The starting design is a 70-residue minibinder whose three helices sit against a DUF1311 domain-containing protein from Vibrionales. Every structure and change in binding described here is a computed prediction; nothing has been measured.

Target sequence: MFYKRLLVLALPLTFVFPIHAETFGERMERIEQENALAKTMSEEQVELIQKVVQSNHCAKVALTHHQRILGQYKVETSSSELFIKWRQLGKQLDDQYETDYPGYPKHVFQEYPAASSKVDGYLFALIDNGLNEQSWIAKEFKHCKKNKLISQT

Starting binder: MTEAEKALYALADELLEKVRTNDDPAEVYAFIMKKYKEAKRKYGADPEARKVLFKVFISALEEYYAKANQ

This is the structural model for those sequences.
């Protein structure tokens, strides 16, 4: 009645793995695995992921608005304050995700650095195509300001 | 993988290495932007290569901002 597979699970953490930086190819493989795993997620889990992603997106939008727009415009409290609120909510929801779904990896844009890079990438794509990136930031900021996730806090 | 995709994967690793080894944020950001513009000129007419290039660019910026938050 005893299976050799159970003995492998009991191995101690006494060996040292070589530490290497993730290659781009390894990063793409990780994203594919995360996407495949997403098919097993409940609606509640997906909703929580989307809330974390949205929170970090809006934190970056608020910070970007403060840095790029308010230097020429006297609206002193809103984008800096909204950055703090969105970052705090994102951290709270990410902690909830780790508690409620500990066996699942995070979505690629669930981490603030990745969400931040996505916003910057879109801004540069707008600039490279001769489009008005400041208009886009202003519109995204308005949506983030009115968002139900943060308007009740 | 196509030859363009292989070249873009190599570019991605070059950008990641630059972020990891150069501690001047302005210099690193300028390098990422320069390489992005060069790759867009070379591969930007190919829709599939453009998709890969955008992923390469986002990957480099993710690494850049992760280092800046340490």
């Amino acid at each position: 009645m005893f299976y050799k597979r159970l003995l492998v699970l009991a191995l101690p953490l006494t060996f040292v793995f070589p530490i290497h930086a993730e290659t781009f190819g390894e990063r793409m493989e990780r994203i594919e695995q995360e996407n495949a795993l997403a098919k097993t997620m409940s609606e509640e889990q997906v909703e929580l992921i989307q809330k974390v992603v949205q929170s970090n997106h809006c934190a970056k939008v608020a910070l970007t608005h403060h840095q790029r727009i308010l230097g020429q415009y006297k609206v002193e409290t809103s984008s800096s304050e909204l950055f703090i609120k969105w970052r705090q909510l994102g951290k709270q929801l990410d902690d909830q995700y780790e508690t409620d779904y500990p066996g699942y990896p995070k979505h690629v844009f669930q981490e603030y650095p990745a969400a931040s890079s996505k916003v910057d990438g879109y801004l540069f794509a707008l600039i490279d195509n001769g489009l008005n990136e400041q208009s886009w930031i202003a519109k995204e900021f308005k949506h983030c300001k009115k968002n139900k996730l943060i308007s009740q806090t | 993988m196509t030859e363009a995709e292989k070249a873009l994967y190599a570019l991605a690793d070059e950008l990641l290495e630059k972020v990891r080894t150069n501690d001047d944020p302005a210099e690193v950001y300028a390098f990422i932007m320069k390489k992005y513009k060069e790759a867009k000129r070379k591969y930007g007419a190919d829709p599939e290569a453009r998709k890969v290039l955008f992923k390469v660019f986002i990957s480099a910026l993710e690494e850049y901002y992760a280092k800046a938050n340490q």

The binder's first helix lies by the target's Phe24, and its second reaches the target's Phe124 and Asp128. The third spans both regions, meeting the target's Arg27 and running along its helix from Pro113 to Phe124. Each round edits the working design, meaning the best one so far.

## Round 1: Y9L, R20T, I58T

Problem: Binder Tyr9 rests on target Phe24 and Gly25, Arg20 hydrogen-bonds to the target's Glu22 backbone, and Ile58 grazes the target near Phe109. Do Y9L, R20T and I58T weaken binding?

Solution: Yes, predicted binding falls sharply. No reliable pose emerges, so the contacts cannot identify a culprit.

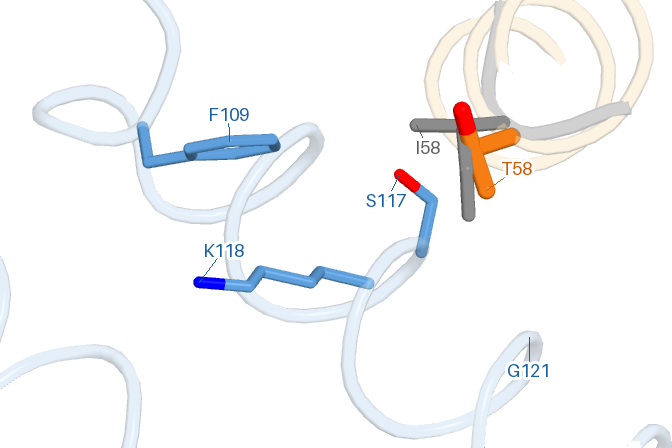
I58T beside target Phe109, Ser117, Lys118 and Gly121, with the old side chain gray, the new one orange and target residues blue. In every panel, a dashed line is a polar contact in that particular model; the discussion ignores those that don't recur across predictions.

## Round 2: R20E, K55F, L61Y

Problem: Binder Arg20 meets target Ala21 and Glu22; on helix 3, Lys55 brushes target Phe24 and Met28, and Leu61 lies against target Ser117 and Asp120. How would a binder carrying R20E, K55F and L61Y fare?

Solution: Likely far worse than the working design, with no dependable pose. Two new aromatic rings may crowd the interface, though the charge reversal could also matter.

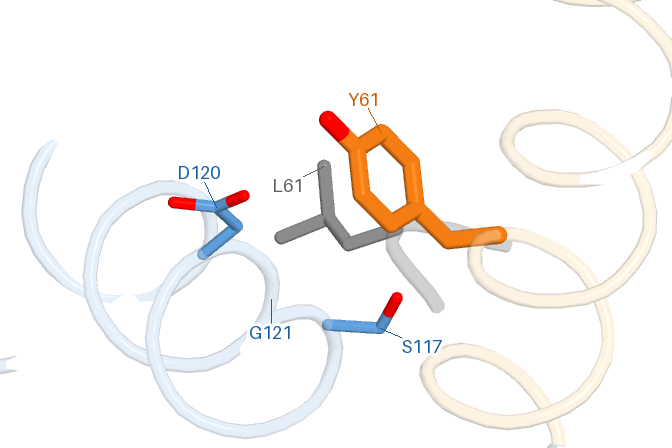
L61Y with target Ser117, Asp120 and Gly121.

## Round 3: L16F, I58L

Problem: Leu16 on binder helix 1 touches target Phe24, while Ile58 on helix 3 makes only glancing contacts. Are L16F and I58L harmful or helpful?

Solution: Very helpful, the prediction says, and both enter the working design. Phe16 reaches target Thr23, Phe24 and Arg27. Leu58 settles against target Phe109 and makes a backbone hydrogen bond to target Ser117. Fuller packing plausibly outweighs a hydrogen bond lost between binder Ser59 and target Arg27, but neither edit can claim sole credit.

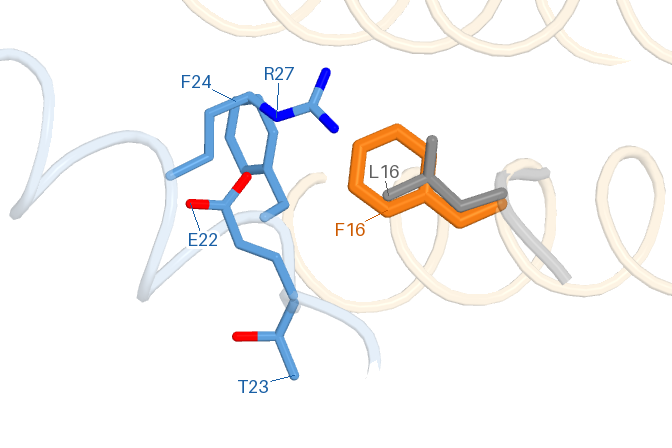
L16F with target Glu22, Thr23, Phe24 and Arg27.

## Round 4: D13E, Y65I

Problem: Asp13 on binder helix 1 hydrogen-bonds to the target's Phe24 backbone. Tyr65 on helix 3 lies along the target helix and bonds to its Asp120. Are D13E and Y65I a help, a hindrance or neither?

Solution: A major predicted hindrance, leaving no credible pose. Glutamate may overshoot the backbone bond, and isoleucine lacks tyrosine's ring and hydroxyl.

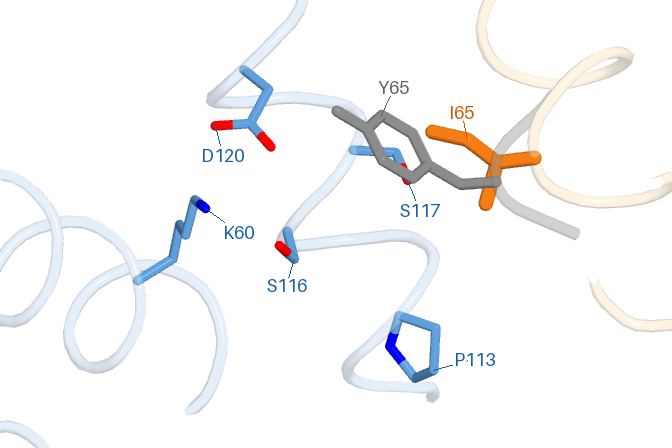
Y65I with target Pro113, Ser116, Ser117 and Asp120.

## Round 5: A12L, D13N

Problem: Binder Ala12 sits against target Phe24, whose backbone binder Asp13 holds. Which way do A12L and D13N shift affinity?

Solution: Downward; predicted affinity drops steeply, and the placement becomes uncertain. Leucine may need more room than alanine leaves, and neutral asparagine may accept the backbone bond less strongly.

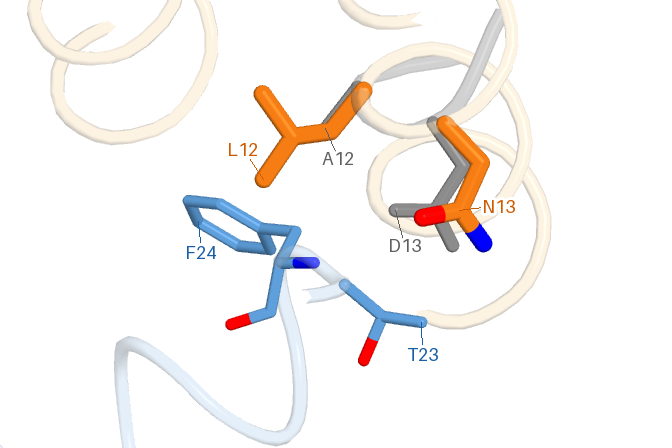
D13N and A12L with target Thr23 and Phe24.

## Round 6: Y9M, M33K

Problem: Binder Tyr9 covers target Phe24 and Gly25, and Met33 on helix 2 touches target Phe124. If we swap in Y9M and M33K, does the binder hold on any differently?

Solution: Yes, it is predicted to hold on better, and both edits carry forward. Met9 keeps target Phe24, Lys33 keeps target Phe124, and binder Phe54 gains target Ala125. Lysine may lay its carbon chain on the ring while its charge stays in water, though the two effects cannot be separated.

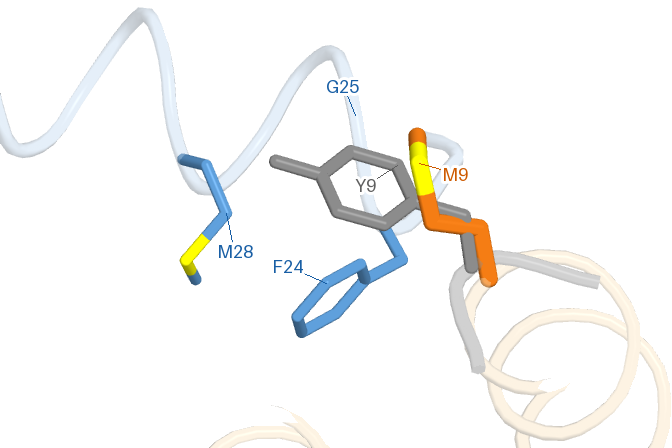
Y9M with target Phe24, Gly25 and Met28.

## Round 7: F57M, L58R

Problem: On binder helix 3, Phe57 rests on target Gly121 and Phe124, and Leu58 makes its backbone bond to target Ser117. Do F57M and L58R weaken binding?

Solution: Yes, severely in the prediction, which finds no trustworthy pose. One possibility is that arginine brings unwelcome positive charge near target Lys118.

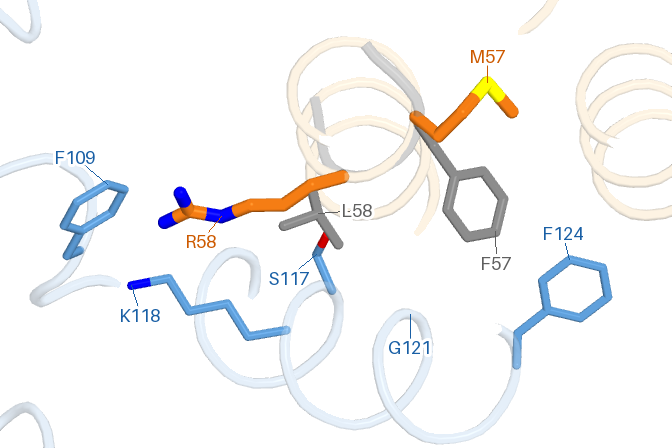
L58R and F57M with target Phe109, Ser117, Lys118, Gly121 and Phe124.

## Round 8: R20N, S59D

Problem: Binder Arg20 bonds to the target's Glu22 backbone, close to the like charge of target Arg27. Binder Ser59 nestles against target Phe24. How would R20N with S59D fare?

Solution: Likely far worse than the working design; the binder finds no settled position. Asparagine may be too short for the bond, and aspartate may be costly to bury beside a ring.

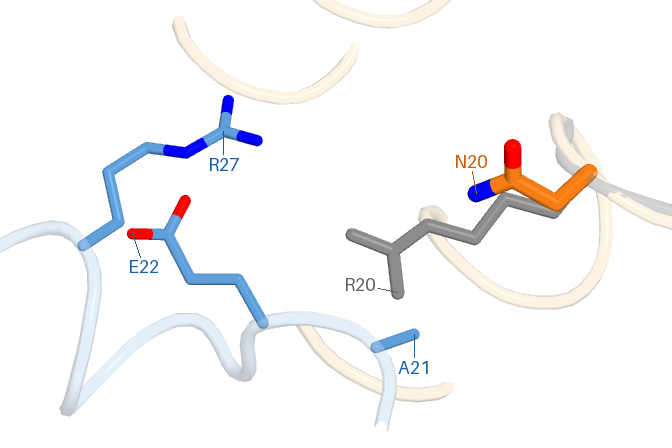
R20N with target Ala21, Glu22 and Arg27.

## Round 9: E63K, Y65F

Problem: On binder helix 3, Glu63 forms a salt bridge with target Arg27, and Tyr65 hydrogen-bonds to target Asp120. Are E63K and Y65F harmful or helpful?

Solution: Very harmful, by prediction, with no convincing pose. Lysine presumably turns attraction into repulsion, while phenylalanine has no hydroxyl to offer.

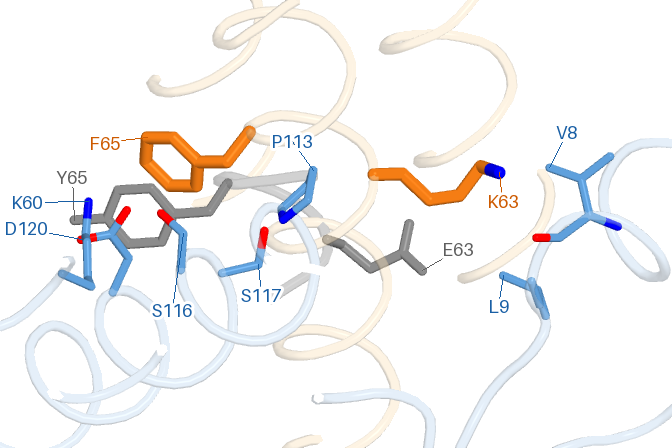
Y65F and E63K with target residues including Lys60, Pro113, Ser117 and Asp120.

## Round 10: Y29I, F57A, A66E

Problem: Tyr29 on binder helix 2 hydrogen-bonds to target Asp120, Phe57 covers target Gly121 and Phe124, and Ala66 touches target Pro113. What is the verdict on Y29I, F57A and A66E?

Solution: A large hindrance to modelled binding. With no reliable pose to inspect, a lost bond, a cavity and a charge pressed against proline are all candidates.

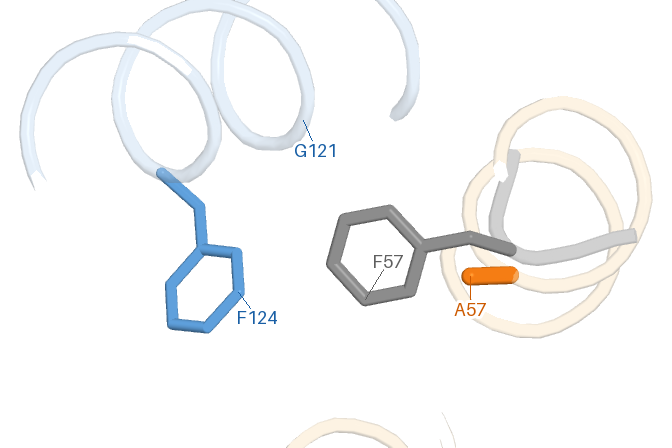
F57A with target Gly121 and Phe124.

## Round 11: A12M, F16N, L58N

Problem: Binder Ala12 and Phe16 both contact target Phe24, and Leu58 sits by target Ser117. Where do A12M, F16N and L58N send affinity?

Solution: Far downward, as computed, and the pose is unresolved. Replacing two hydrophobic side chains with asparagine probably costs packing, while methionine may crowd alanine's spot.

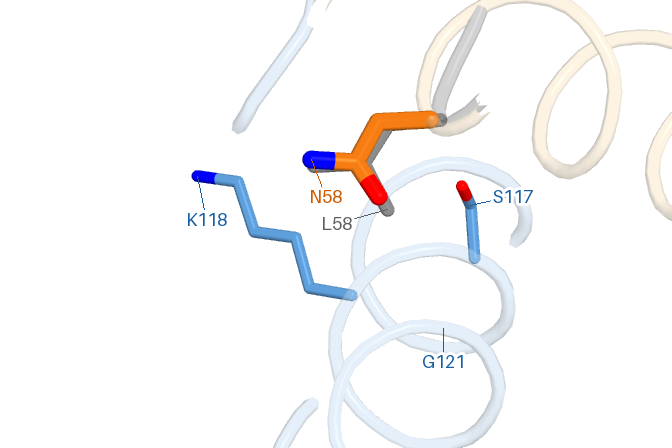
L58N with target Ser117, Lys118 and Gly121.

## Round 12: M9Y, P25N, F57L

Problem: Binder Met9 touches target Phe24, Pro25 on helix 2 has no lasting target contact, and Phe57 lies on target Gly121 and Phe124. Do M9Y, P25N and F57L change the binder's hold?

Solution: Yes, the predicted hold improves, and all three join the working design. Tyr9 regains target Gly25, Asn25 makes no steady contact, Leu57 only skims the target, and binder Phe54 loses target Ala125. These contacts do not readily explain the gain.

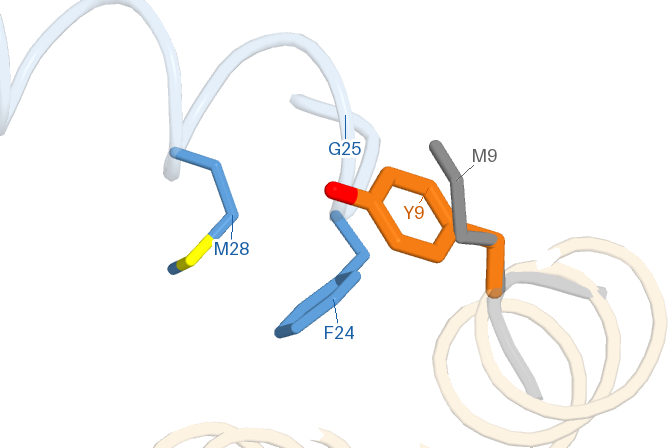
M9Y with target Phe24, Gly25 and Met28.

## Round 13: F16L, Y65I

Problem: Binder Phe16 spans target Thr23, Phe24 and Arg27, and Tyr65 now hydrogen-bonds to both target Lys60 and Asp120. Do F16L and Y65I weaken binding?

Solution: Yes, a large loss is predicted, with no clear pose. The starting design docks with Leu16, so suspicion leans toward the missing tyrosine.

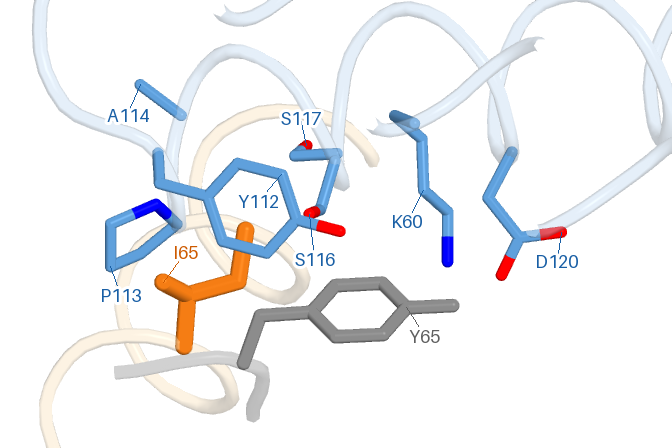
Y65I with target Lys60, Pro113, Ser116, Ser117 and Asp120.

## Round 14: F16W, L61V

Problem: Binder Phe16 fits against target Phe24 and its neighbours, and Leu61 against target Ser117 and Asp120. How would the binder fare with F16W and L61V?

Solution: Likely much worse than the working design, and it cannot be placed with confidence. Tryptophan may be too bulky, while valine is shorter than leucine and less suited to a helix.

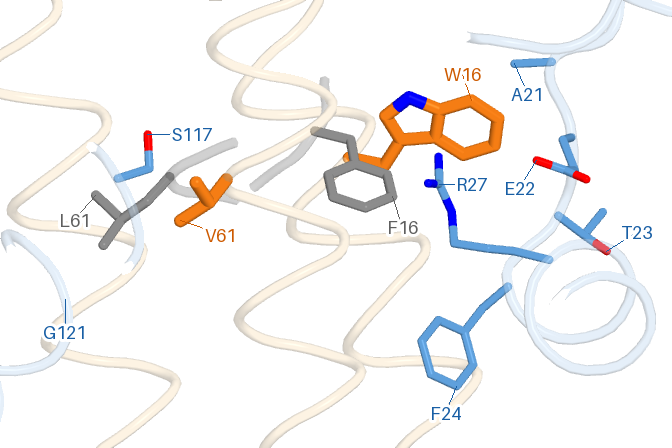
F16W and L61V with target Thr23, Phe24, Arg27, Ser117 and Gly121.

## Round 15: F54S, V56M, Y65K

Problem: Along binder helix 3, Phe54 covers target Gly121, Val56 touches target Phe24, and Tyr65 links target Lys60 and Asp120. Are F54S, V56M and Y65K harmful or helpful?

Solution: Strongly harmful to predicted binding, with no dependable pose. Removing two rings probably strips away packing, and the new lysine might be repelled by target Lys60.

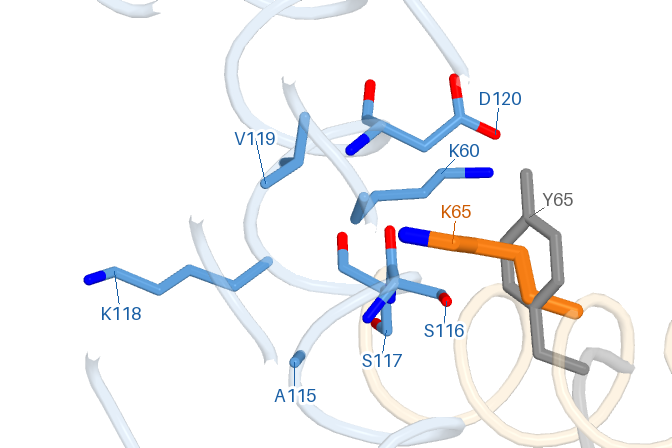
Y65K with target Lys60, Ser116, Ser117 and Asp120.

## Round 16: D13S, K55R, S59Y

Problem: Three binder residues border target Phe24: Asp13 bonds to its backbone, Lys55 grazes it, and Ser59 rests against it. Are D13S, K55R and S59Y a help, a hindrance or neither?

Solution: A serious predicted hindrance. Arg55 and Tyr59 both press against target Phe24 and Met28, and Tyr59 also reaches target Arg27 and Ile31. However, Ser13 has no steady contact, and binder Tyr29 shifts its packing from target Asp120 to Phe124, which binder Lys37 leaves. The added packing perhaps cannot repay the lost backbone bond.

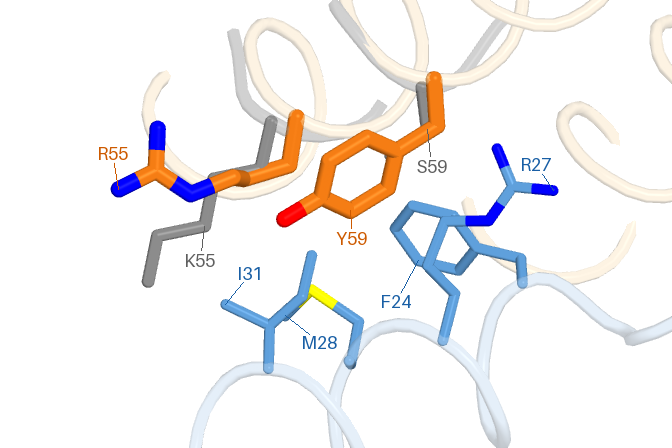
S59Y and K55R with target Phe24, Arg27, Met28 and Ile31.

## Round 17: K33A, K40E

Problem: On binder helix 2, Lys33 lies on target Phe124, while Lys40 forms a salt bridge with target Asp128 and a hydrogen bond with target Asn129. Which way do K33A and K40E move affinity?

Solution: Downward; predicted affinity falls a long way. Neither new residue keeps a steady contact, and the pose shifts: binder Tyr29 and Tyr36 let go of target Asp120 and Phe124, while binder Tyr65 picks up target Phe109 and Lys118. Lost packing and repulsion from target Asp128 plausibly unseat helix 2.

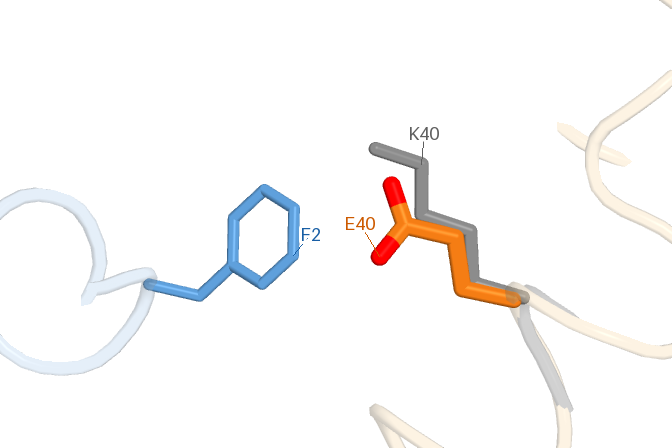
K40E with target Phe2.

## What the target wants

The best design comes from round 12 and is predicted to bind far better than the start, with a confidently modelled interface. It carries L16F, P25N, M33K, F57L and I58L, with position 9 back to tyrosine.

Final binder: MTEAEKALYALADELFEKVRTNDDNAEVYAFIKKKYKEAKRKYGADPEARKVLFKVLLSALEEYYAKANQ

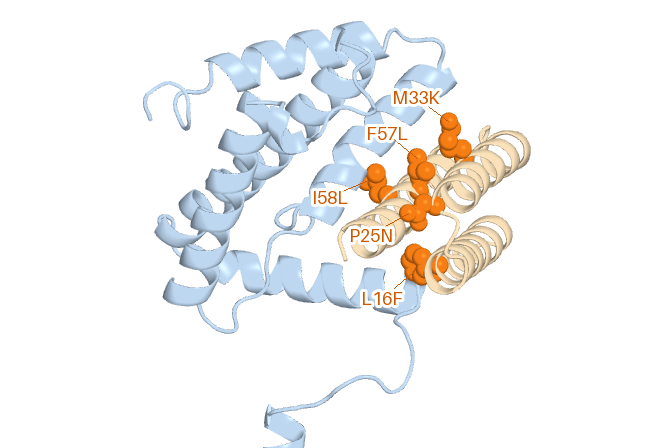
The whole final complex, target pale blue and binder pale orange, with side chains that differ from the start as orange spheres.

Every round combines edits, so preferences at single positions are inferences. Around target Phe24, the predictions favor a fitted hydrophobic cradle: binder Phe16 and Val56, small Ala12 and Ser59, and tyrosine or methionine at 9. Binder Asp13 and Arg20 fasten the neighbouring target backbone.

Along the target's Phe109 to Phe124 stretch, they favor binder leucines at 58 and 61, Phe54 over target Gly121, and tyrosines at 29 and 65 bonding to target Asp120. Binder Lys33, Tyr36 and Lys37 cover target Phe124, and position 57 need not be aromatic.

Charges are best kept complementary, with binder Glu62 and Glu63 facing target Arg27, and binder Lys40 facing target Asp128. The predictions disfavor designs that reverse such pairings, replace binder Asp13, Arg20 or Tyr65, put a polar residue at 58, or add bulk at 12 and 59.